The target was the RNA polymerase sigma subunit of Prevotella sp. P3-122, or a portion of it, with this sequence: MGRDPQRGFKSLMDKYQEKVYWHIRRLVVGHEEARDVTQDTFVKVFRSFSSYRGNGSLGGWIYRIATNEALDHIARNKARQMETDLEGTDYFSLHADEYTDYTKADAVAMQRIISSLPEKQQVAFSLRYYDELPFKEIASIMGTTEVTARVNYSIAKSKITNIITEKE

The starting binder was a helical miniprotein of 82 residues: SIDMEPEYKLYKQAVGLYKKIKGGDRSPATMARGRALFKRAQKALEKLFLIAEAGEDPEDKKALERIKKMLHNIQLMLDAVP

Backbone model:
């Protein structure tokens, strides 16, 4: 129960590390960037573990940190792109093409579709469709109301479905 | 079928104010009005979303798609007045 803090954190890592990685991977371009952001996430989880007050689920708290880290990383990359080269190269698009590590064509196509959505729609879709979290928990992670989380998911799902059916 | 006239009037007011903000009127007073108006429109349209989502006939589904489009645009407006 709380007798060995190192064992508690190890159990938490065993349970959440892969889920958090894939959540971040769906938001952040590239395997290595997703790995780095995942590492940064768990460093913050470790440092903040003693201040976790038990409000809401432990999983929801971890996903909130992960979501914030991924969005911070995306924002930093957008700022760097504003400093980019002369020809107006789309850094995000170029980066996605060069850094995609997963080998399935469907997974690459899906990441590009999700990346085309506004950030709140991306987050809601990742948490609901892939991680199957309840909307109440998603709302807590996103810092919004349950209705707003449902709306963002519904819009994202409609856009993704339309894109997929158009390719047929 | 769902009567959206009051919410659509509120949405049109939001679009109008958003156009003023995008056109350069970003005074603190205008930005505060935008935050308040866009949130009001969001809340009103979210209530309609729940009603339309619960409905089962084709008219509710058509309304739902229109409501989703307005809510998408309202979120963009809210993002412009953080």
């Amino acid at each position: 129960m709380g007798r060995d803090p190192q064992r508690g954190f190890k159990s938490l890592m065993d349970k959440y590390q892969e889920k958090v990685y894939w959540h971040i991977r769906r938001l952040v371009v590239g395997h290595e960037e997703a790995r780095d952001v995942t590492q940064d996430t768990f460093v913050k989880v470790f440092r903040s573990f003693s201040s976790y007050r038990g409000n809401g689920s432990l999983g929801g708290w971890i996903y909130r940190i992960a979501t914030n880290e991924a969005l911070d990383h995306i924002a930093r990359n957008k700022a760097r792109q504003m400093e980019t080269d002369l020809e107006g190269t789309d850094y995000f698009s170029l980066h996605a093409d060069e850094y995609t590590d997963y080998t399935k064509a469907d997974a690459v196509a899906m990441q590009r579709i999700i990346s085309s959505l506004p950030e709140k729609q991306q987050v809601a879709f990742s948490l609901r469709y892939y991680d199957e979290l309840p909307f109440k928990e998603i709302a807590s992670i996103m810092g919004t109301t349950e209705v707003t989380a449902r709306v963002n998911y519904s819009i994202a799902k409609s856009k993704i479905t339309n894109i997929i059916t158009e390719k047929e | 079928s769902i009567d959206m006239e009051p919410e659509y009037k509120l949405y049109k007011q939001a679009v109008g104010l958003y156009k003023k903000i995008k056109g350069g009127d970003r005074s603190p007073a205008t930005m505060a009005r935008g935050r308040a108006l866009f949130k009001r429109a969001q809340k009103a349209l979210e209530k309609l979303f729940l009603i339309a989502e619960a409905g089962e006939d084709p008219e509710d589904k058509k309304a739902l798609e229109r409501i989703k489009k307005m809510l998408h645009n309202i979120q963009l407006m809210l993002d412009a007045v953080p």

The site lay mainly on a target helix running through Val147, Thr148, Arg150, Val151, Ser154, Ile155, Ser158 and Lys159, with Pro118 and Gln121 alongside. The binder met it with Glu46, Phe49, Leu50 and Glu53 from its second helix, and Lys68, Leu71 and His72 from its third. All structures and effects on binding described here were computed, not measured. Each variant was compared with the parent sequence, meaning the best design up to that point.

## Variant 1: K68L

The K68L swap, in the binder's third helix, made predicted binding much weaker. Lys68 had hydrogen-bonded to the target's Ser154 and Ser158 while packing against Ser154 and Ile155. Leucine has no polar tip for such bonds, and the variant could not be placed reliably on the target. In this setting, the interface may have depended on those bonds. The starting sequence remained the parent.

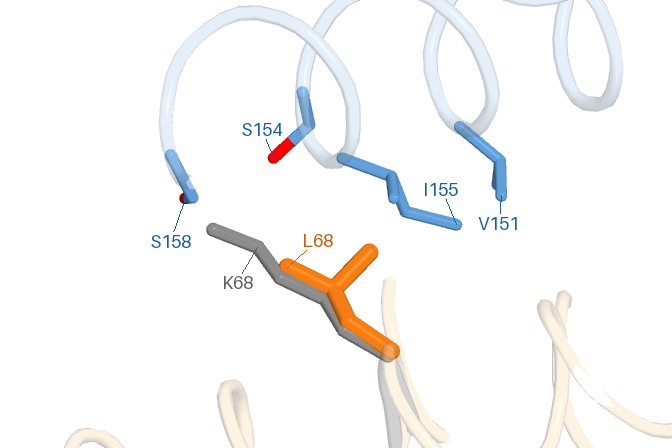
K68L laid onto the parent's pose, with the old side chain in gray, the new one in orange, and target residues Val151, Ser154, Ile155 and Ser158 in blue. Here and below, any dashes link polar atoms that lie close in one sampled model; only those that persist from model to model count as bonds in the text.

## Variant 2: Q75F

With Q75F, farther along the third helix, predicted binding was stronger. Gln75 had only grazed the target's Lys120, whereas Phe75 lay against Thr148, Val151, Asn152 and Ile155. A broad aromatic ring can cover the branched nonpolar groups of threonine, valine and isoleucine and shield them from water, which probably explained the gain.

Contacts also appeared on the binder's second helix, where Gln42 formed a hydrogen bond to the target's Thr148 and Phe49 packed against Arg150. Q75F became part of the parent sequence.

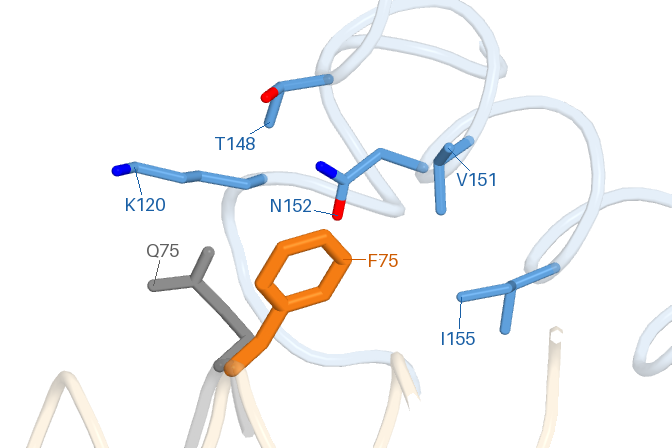
Q75F shown with target residues Lys120, Thr148, Val151, Asn152 and Ile155.

## Variant 3: H72D

H72D, also in the third helix, strengthened predicted binding. His72 had hydrogen-bonded to the target's Gln121 and Lys159. Asp72 kept the bond to Gln121, packed against Ile155 and formed a salt bridge with Lys159. Histidine is mostly neutral at physiological pH, so a negatively charged carboxylate was plausibly a better partner for the positive lysine. The parent sequence now carried H72D/Q75F.

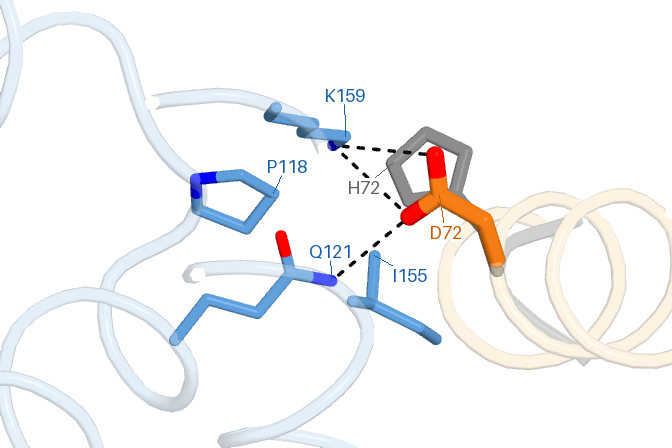
H72D shown with target residues Pro118, Gln121, Ile155 and Lys159.

## Variant 4: Y8R

Predicted binding was far weaker after Y8R, a swap in the binder's first helix. Tyr8 had made no consistent contact with the target, yet with arginine there, no dependable bound arrangement emerged. The contacts did not explain this. One possibility was that the tyrosine helped hold the binder's own helices together. The parent kept Tyr8.

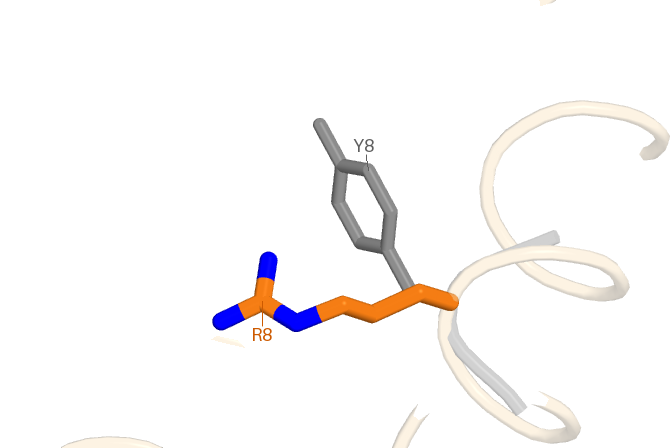
Y8R laid onto the parent's pose, with no target residue near enough to be drawn.

## Variant 5: E46G

E46G, in the second helix, weakened predicted binding sharply. Glu46 had packed against the target's Val147 and Thr148 and hydrogen-bonded to Thr148. With glycine, the binder's placement became uncertain. Removing the side chain took away both a packing surface and a hydrogen-bond acceptor, and glycine also tends to destabilize helices, so any of these could have contributed. The swap was dropped.

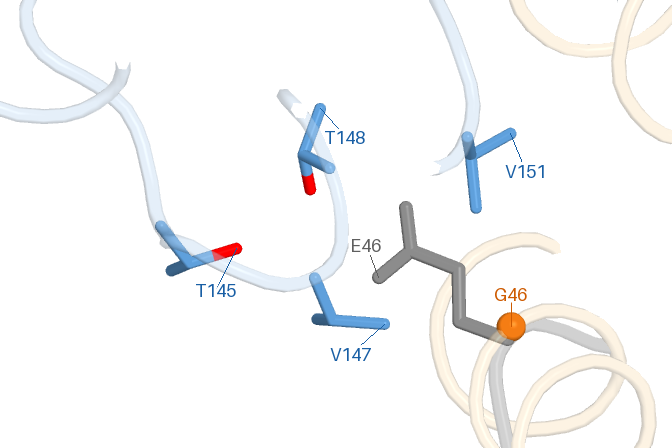
E46G laid onto the parent's pose beside target residues Thr145, Val147, Thr148 and Val151.

## Variant 6: E65F

The E65F variant had much weaker predicted binding. Glu65, in the third helix at the rim of the interface, had only brushed the target's Ser158, and Phe65 found no lasting contact. The ring therefore added a nonpolar group without a partner on the target, although so small a change in contacts did not account for so large a loss. The parent was unchanged.

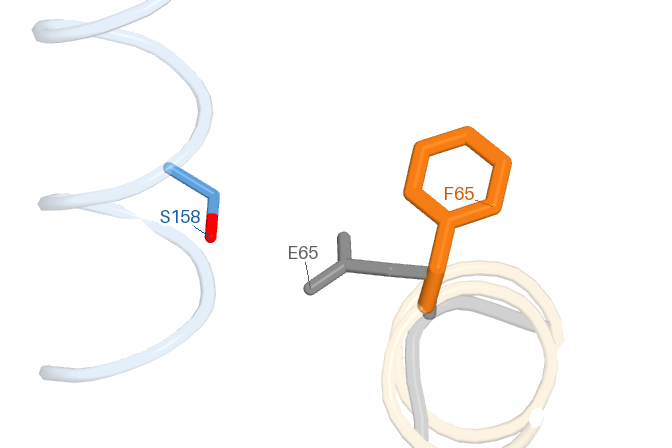
E65F shown with the target's Ser158.

## Variant 7: E46F

For E46F, predicted binding fell far below the parent's. The binder took up a different pose, in which Phe46 packed against the target's Ile160, Thr161 and Ile164, away from the Val147 and Thr148 that Glu46 had touched. New nonpolar contacts were thus no sign of a better design.

Neither glycine nor phenylalanine could hydrogen-bond to Thr148 through a side chain, which suggested that this position needed a polar tip as well as packing. Glu46 was retained.

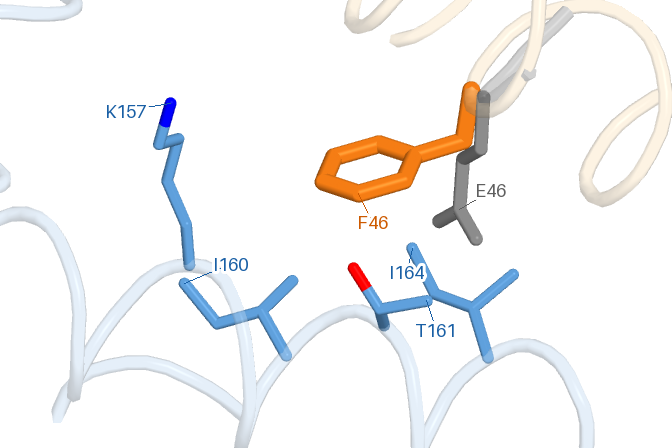
E46F with the old binder laid onto the new pose, near target residues Lys157, Ile160, Thr161 and Ile164.

## Variant 8: E53D

E53D, in the second helix, left predicted binding much weaker. Glu53 had formed a salt bridge with the target's Arg150. Asp53 paired with Lys120 instead, in a different pose. Aspartate has the same charge as glutamate but is one methylene group shorter, and it is less favorable in a helix. Reach may therefore have mattered as much as charge for meeting Arg150. The parent kept its glutamate.

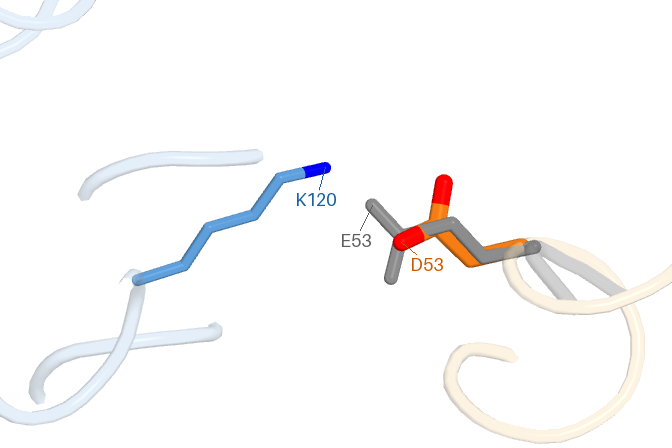
E53D with the old binder laid onto the new pose, near the target's Lys120.

## Variant 9: L71N

Predicted binding dropped steeply with L71N. Leu71, in the third helix, had packed against the target's Val151, which also touched the binder's Phe49 and Phe75. The asparagine variant had no well-defined pose. A polar amide was probably a poor replacement in this nonpolar cluster, where it would give up water without an obvious hydrogen-bond partner. The swap was not carried forward.

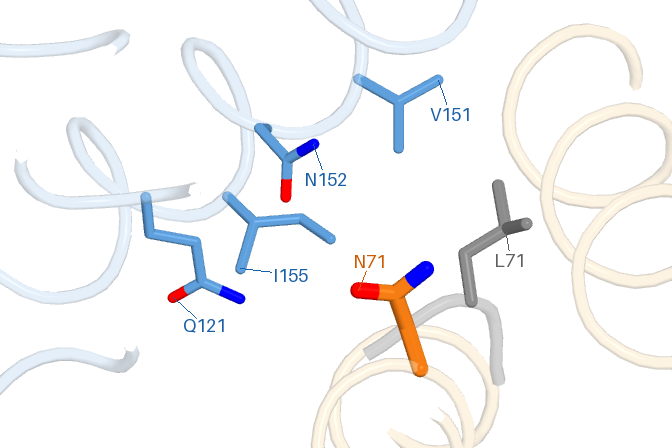
L71N shown with target residues Gln121, Val151, Asn152 and Ile155.

## Variant 10: Q42D

Q42D gave far weaker predicted binding. Gln42, in the second helix, had gained its hydrogen bond to the target's Thr148 when Phe75 was introduced. With aspartate, no trustworthy complex was obtained. The shorter side chain may have fallen short of the threonine, and its negative charge, a helical turn from the binder's Glu46, may have been unfavorable too. Gln42 stayed in the parent.

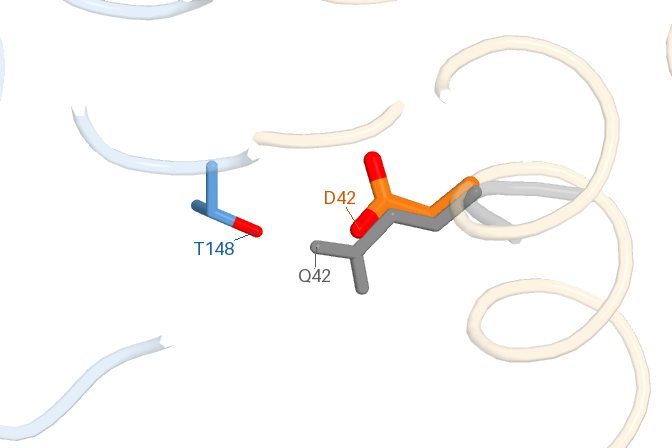
Q42D laid onto the parent's pose beside the target's Thr148.

## Variant 11: L71I

After L71I, predicted binding was much weaker. Leu71 had rested on the target's Val151, but the isoleucine variant did not settle into a reliable pose. The two residues are equal in size and similarly nonpolar, but isoleucine branches next to the backbone, which changes its shape and suits a helix less well. Nonpolar character alone was apparently not enough here. The parent sequence stood.

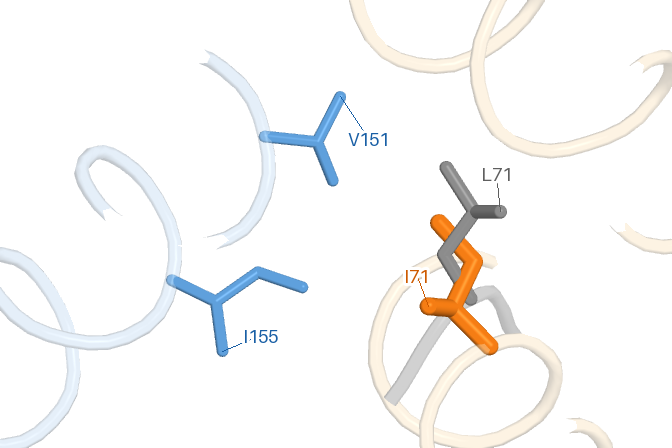
L71I shown with target residues Val151 and Ile155.

## Variant 12: F49Q

The F49Q swap greatly weakened predicted binding. From the second helix, Phe49 had packed against the target's Arg150, Val151 and Ser154. With glutamine, the binder's position on the target was unresolved. A flexible polar side chain probably could not replace a flat ring lying across the valine and its neighbors. Phe49 was kept.

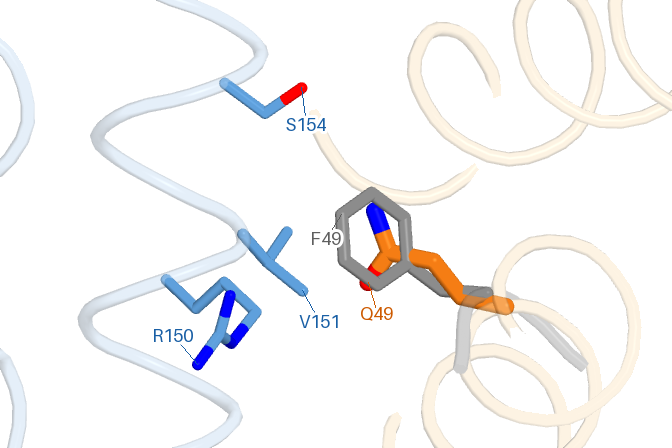
F49Q laid onto the parent's pose beside target residues Arg150, Val151 and Ser154.

## Variant 13: E65R

With E65R, predicted binding was far weaker. The faint contact between Glu65 and the target's Ser158 gave way to no consistent contact for Arg65, so again the contacts offered little explanation. Both swaps at this position removed a negative charge, which might have complemented the lysine-rich target surface nearby or stabilized the binder's own helix. Glu65 remained in the parent.

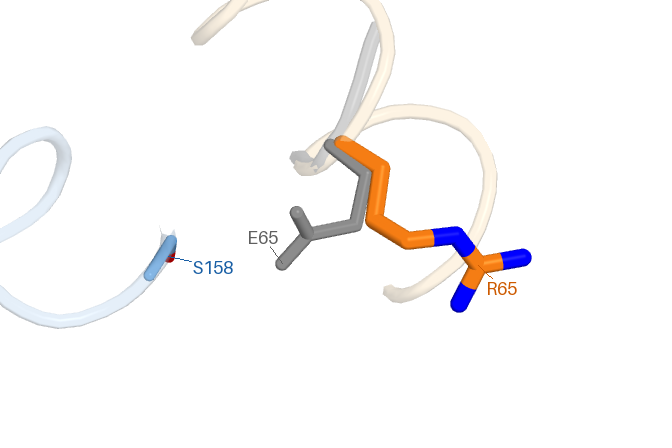
E65R shown with the target's Ser158.

## Variant 14: L71W

L71W produced much weaker predicted binding. Where Leu71 had packed on the target's Val151, the bulky tryptophan left the binder without a credible pose, perhaps through crowding. Since a polar residue, an isomer and a larger ring had all fared badly, the position seemed to call for leucine's particular shape. The swap was discarded.

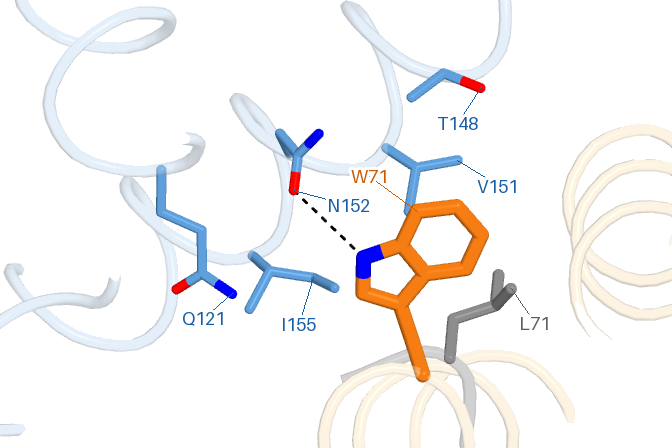
L71W shown with target residues Gln121, Thr148, Val151, Asn152 and Ile155.

## Variant 15: F75I

Predicted binding weakened greatly with F75I. Phe75 had covered the target's Thr148, Val151, Asn152 and Ile155. The pose shifted, Ile75 packed against Pro118 instead, and the binder's Gln42 lost its hydrogen bond to Thr148. Neither glutamine nor isoleucine had occupied the patch covered by phenylalanine, suggesting that the ring's breadth helped seat the binder. The parent kept Phe75.

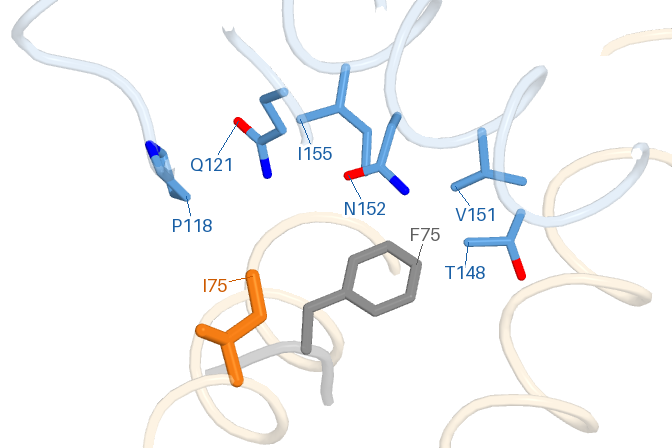
F75I shown with target residues Pro118, Gln121, Thr148, Val151, Asn152 and Ile155.

## Variant 16: K68L

K68L, made this time on the H72D/Q75F parent, gave stronger predicted binding. Leu68 gave up the lysine's hydrogen bonds to the target's Ser154 and Ser158 but kept the packing against Ser154 and Ile155. Leucine suits a neighbor such as isoleucine, and it also removed a positive charge near the target's Lys159.

The same swap had been very damaging in the starting sequence. The added contacts of Asp72 and Phe75 may have secured the pose enough to make the lysine's bonds dispensable, though no variant showed whether one or both were needed. K68L was carried forward.

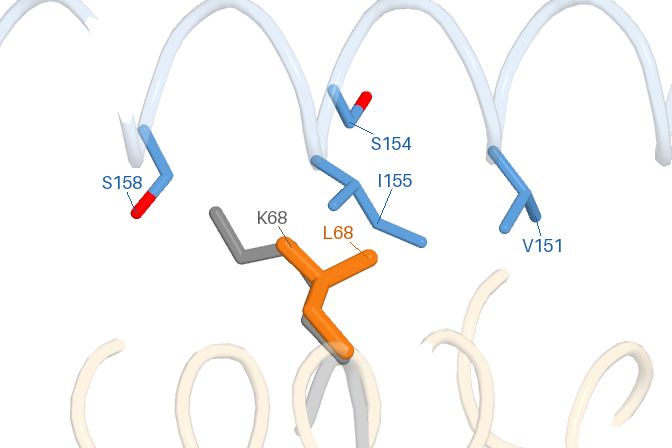
K68L shown with target residues Val151, Ser154, Ile155 and Ser158.

## The resulting design

The best design overall carried K68L/H72D/Q75F: SIDMEPEYKLYKQAVGLYKKIKGGDRSPATMARGRALFKRAQKALEKLFLIAEAGEDPEDKKALERILKMLDNIFLMLDAVP

Its predicted binding was far stronger than that of the starting binder, and its interface was modelled with confidence.

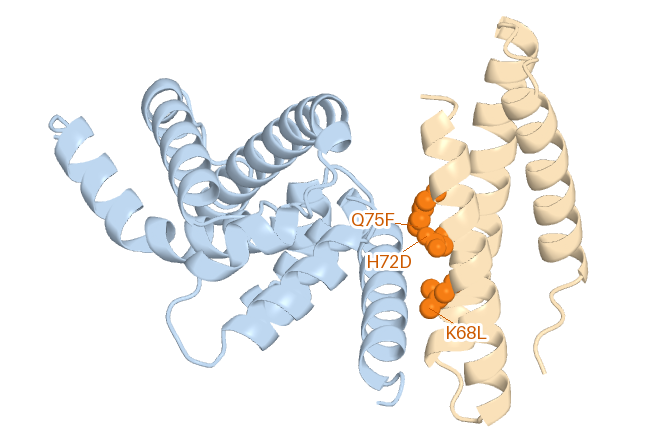
The whole final complex, with the target in pale blue, the binder in pale orange, and the side chains that differ from the start as orange spheres.

## What the target wanted

The predictions favored a closely fitted nonpolar center around the target's Val151 and Ile155, with aromatic rings at binder positions 49 and 75 and leucine at 71. Leucine at 68 was favored only in the design that already had Asp72 and Phe75. The binder's Leu50 packed against Val147 but was never varied.

Around that center, they favored polar side chains of the right length and charge: the binder's Gln42 and Glu46 for the target's Thr148, Glu53 for Arg150, and Asp72 for Gln121 and Lys159.

They argued against shortening the side chains at binder positions 42, 46 and 53, putting a ring at 46, making 49 or 71 polar, reshaping Leu71, or trading Phe75 for isoleucine. They also favored leaving Tyr8 and Glu65 alone, even though these binder residues had little or no contact with the target.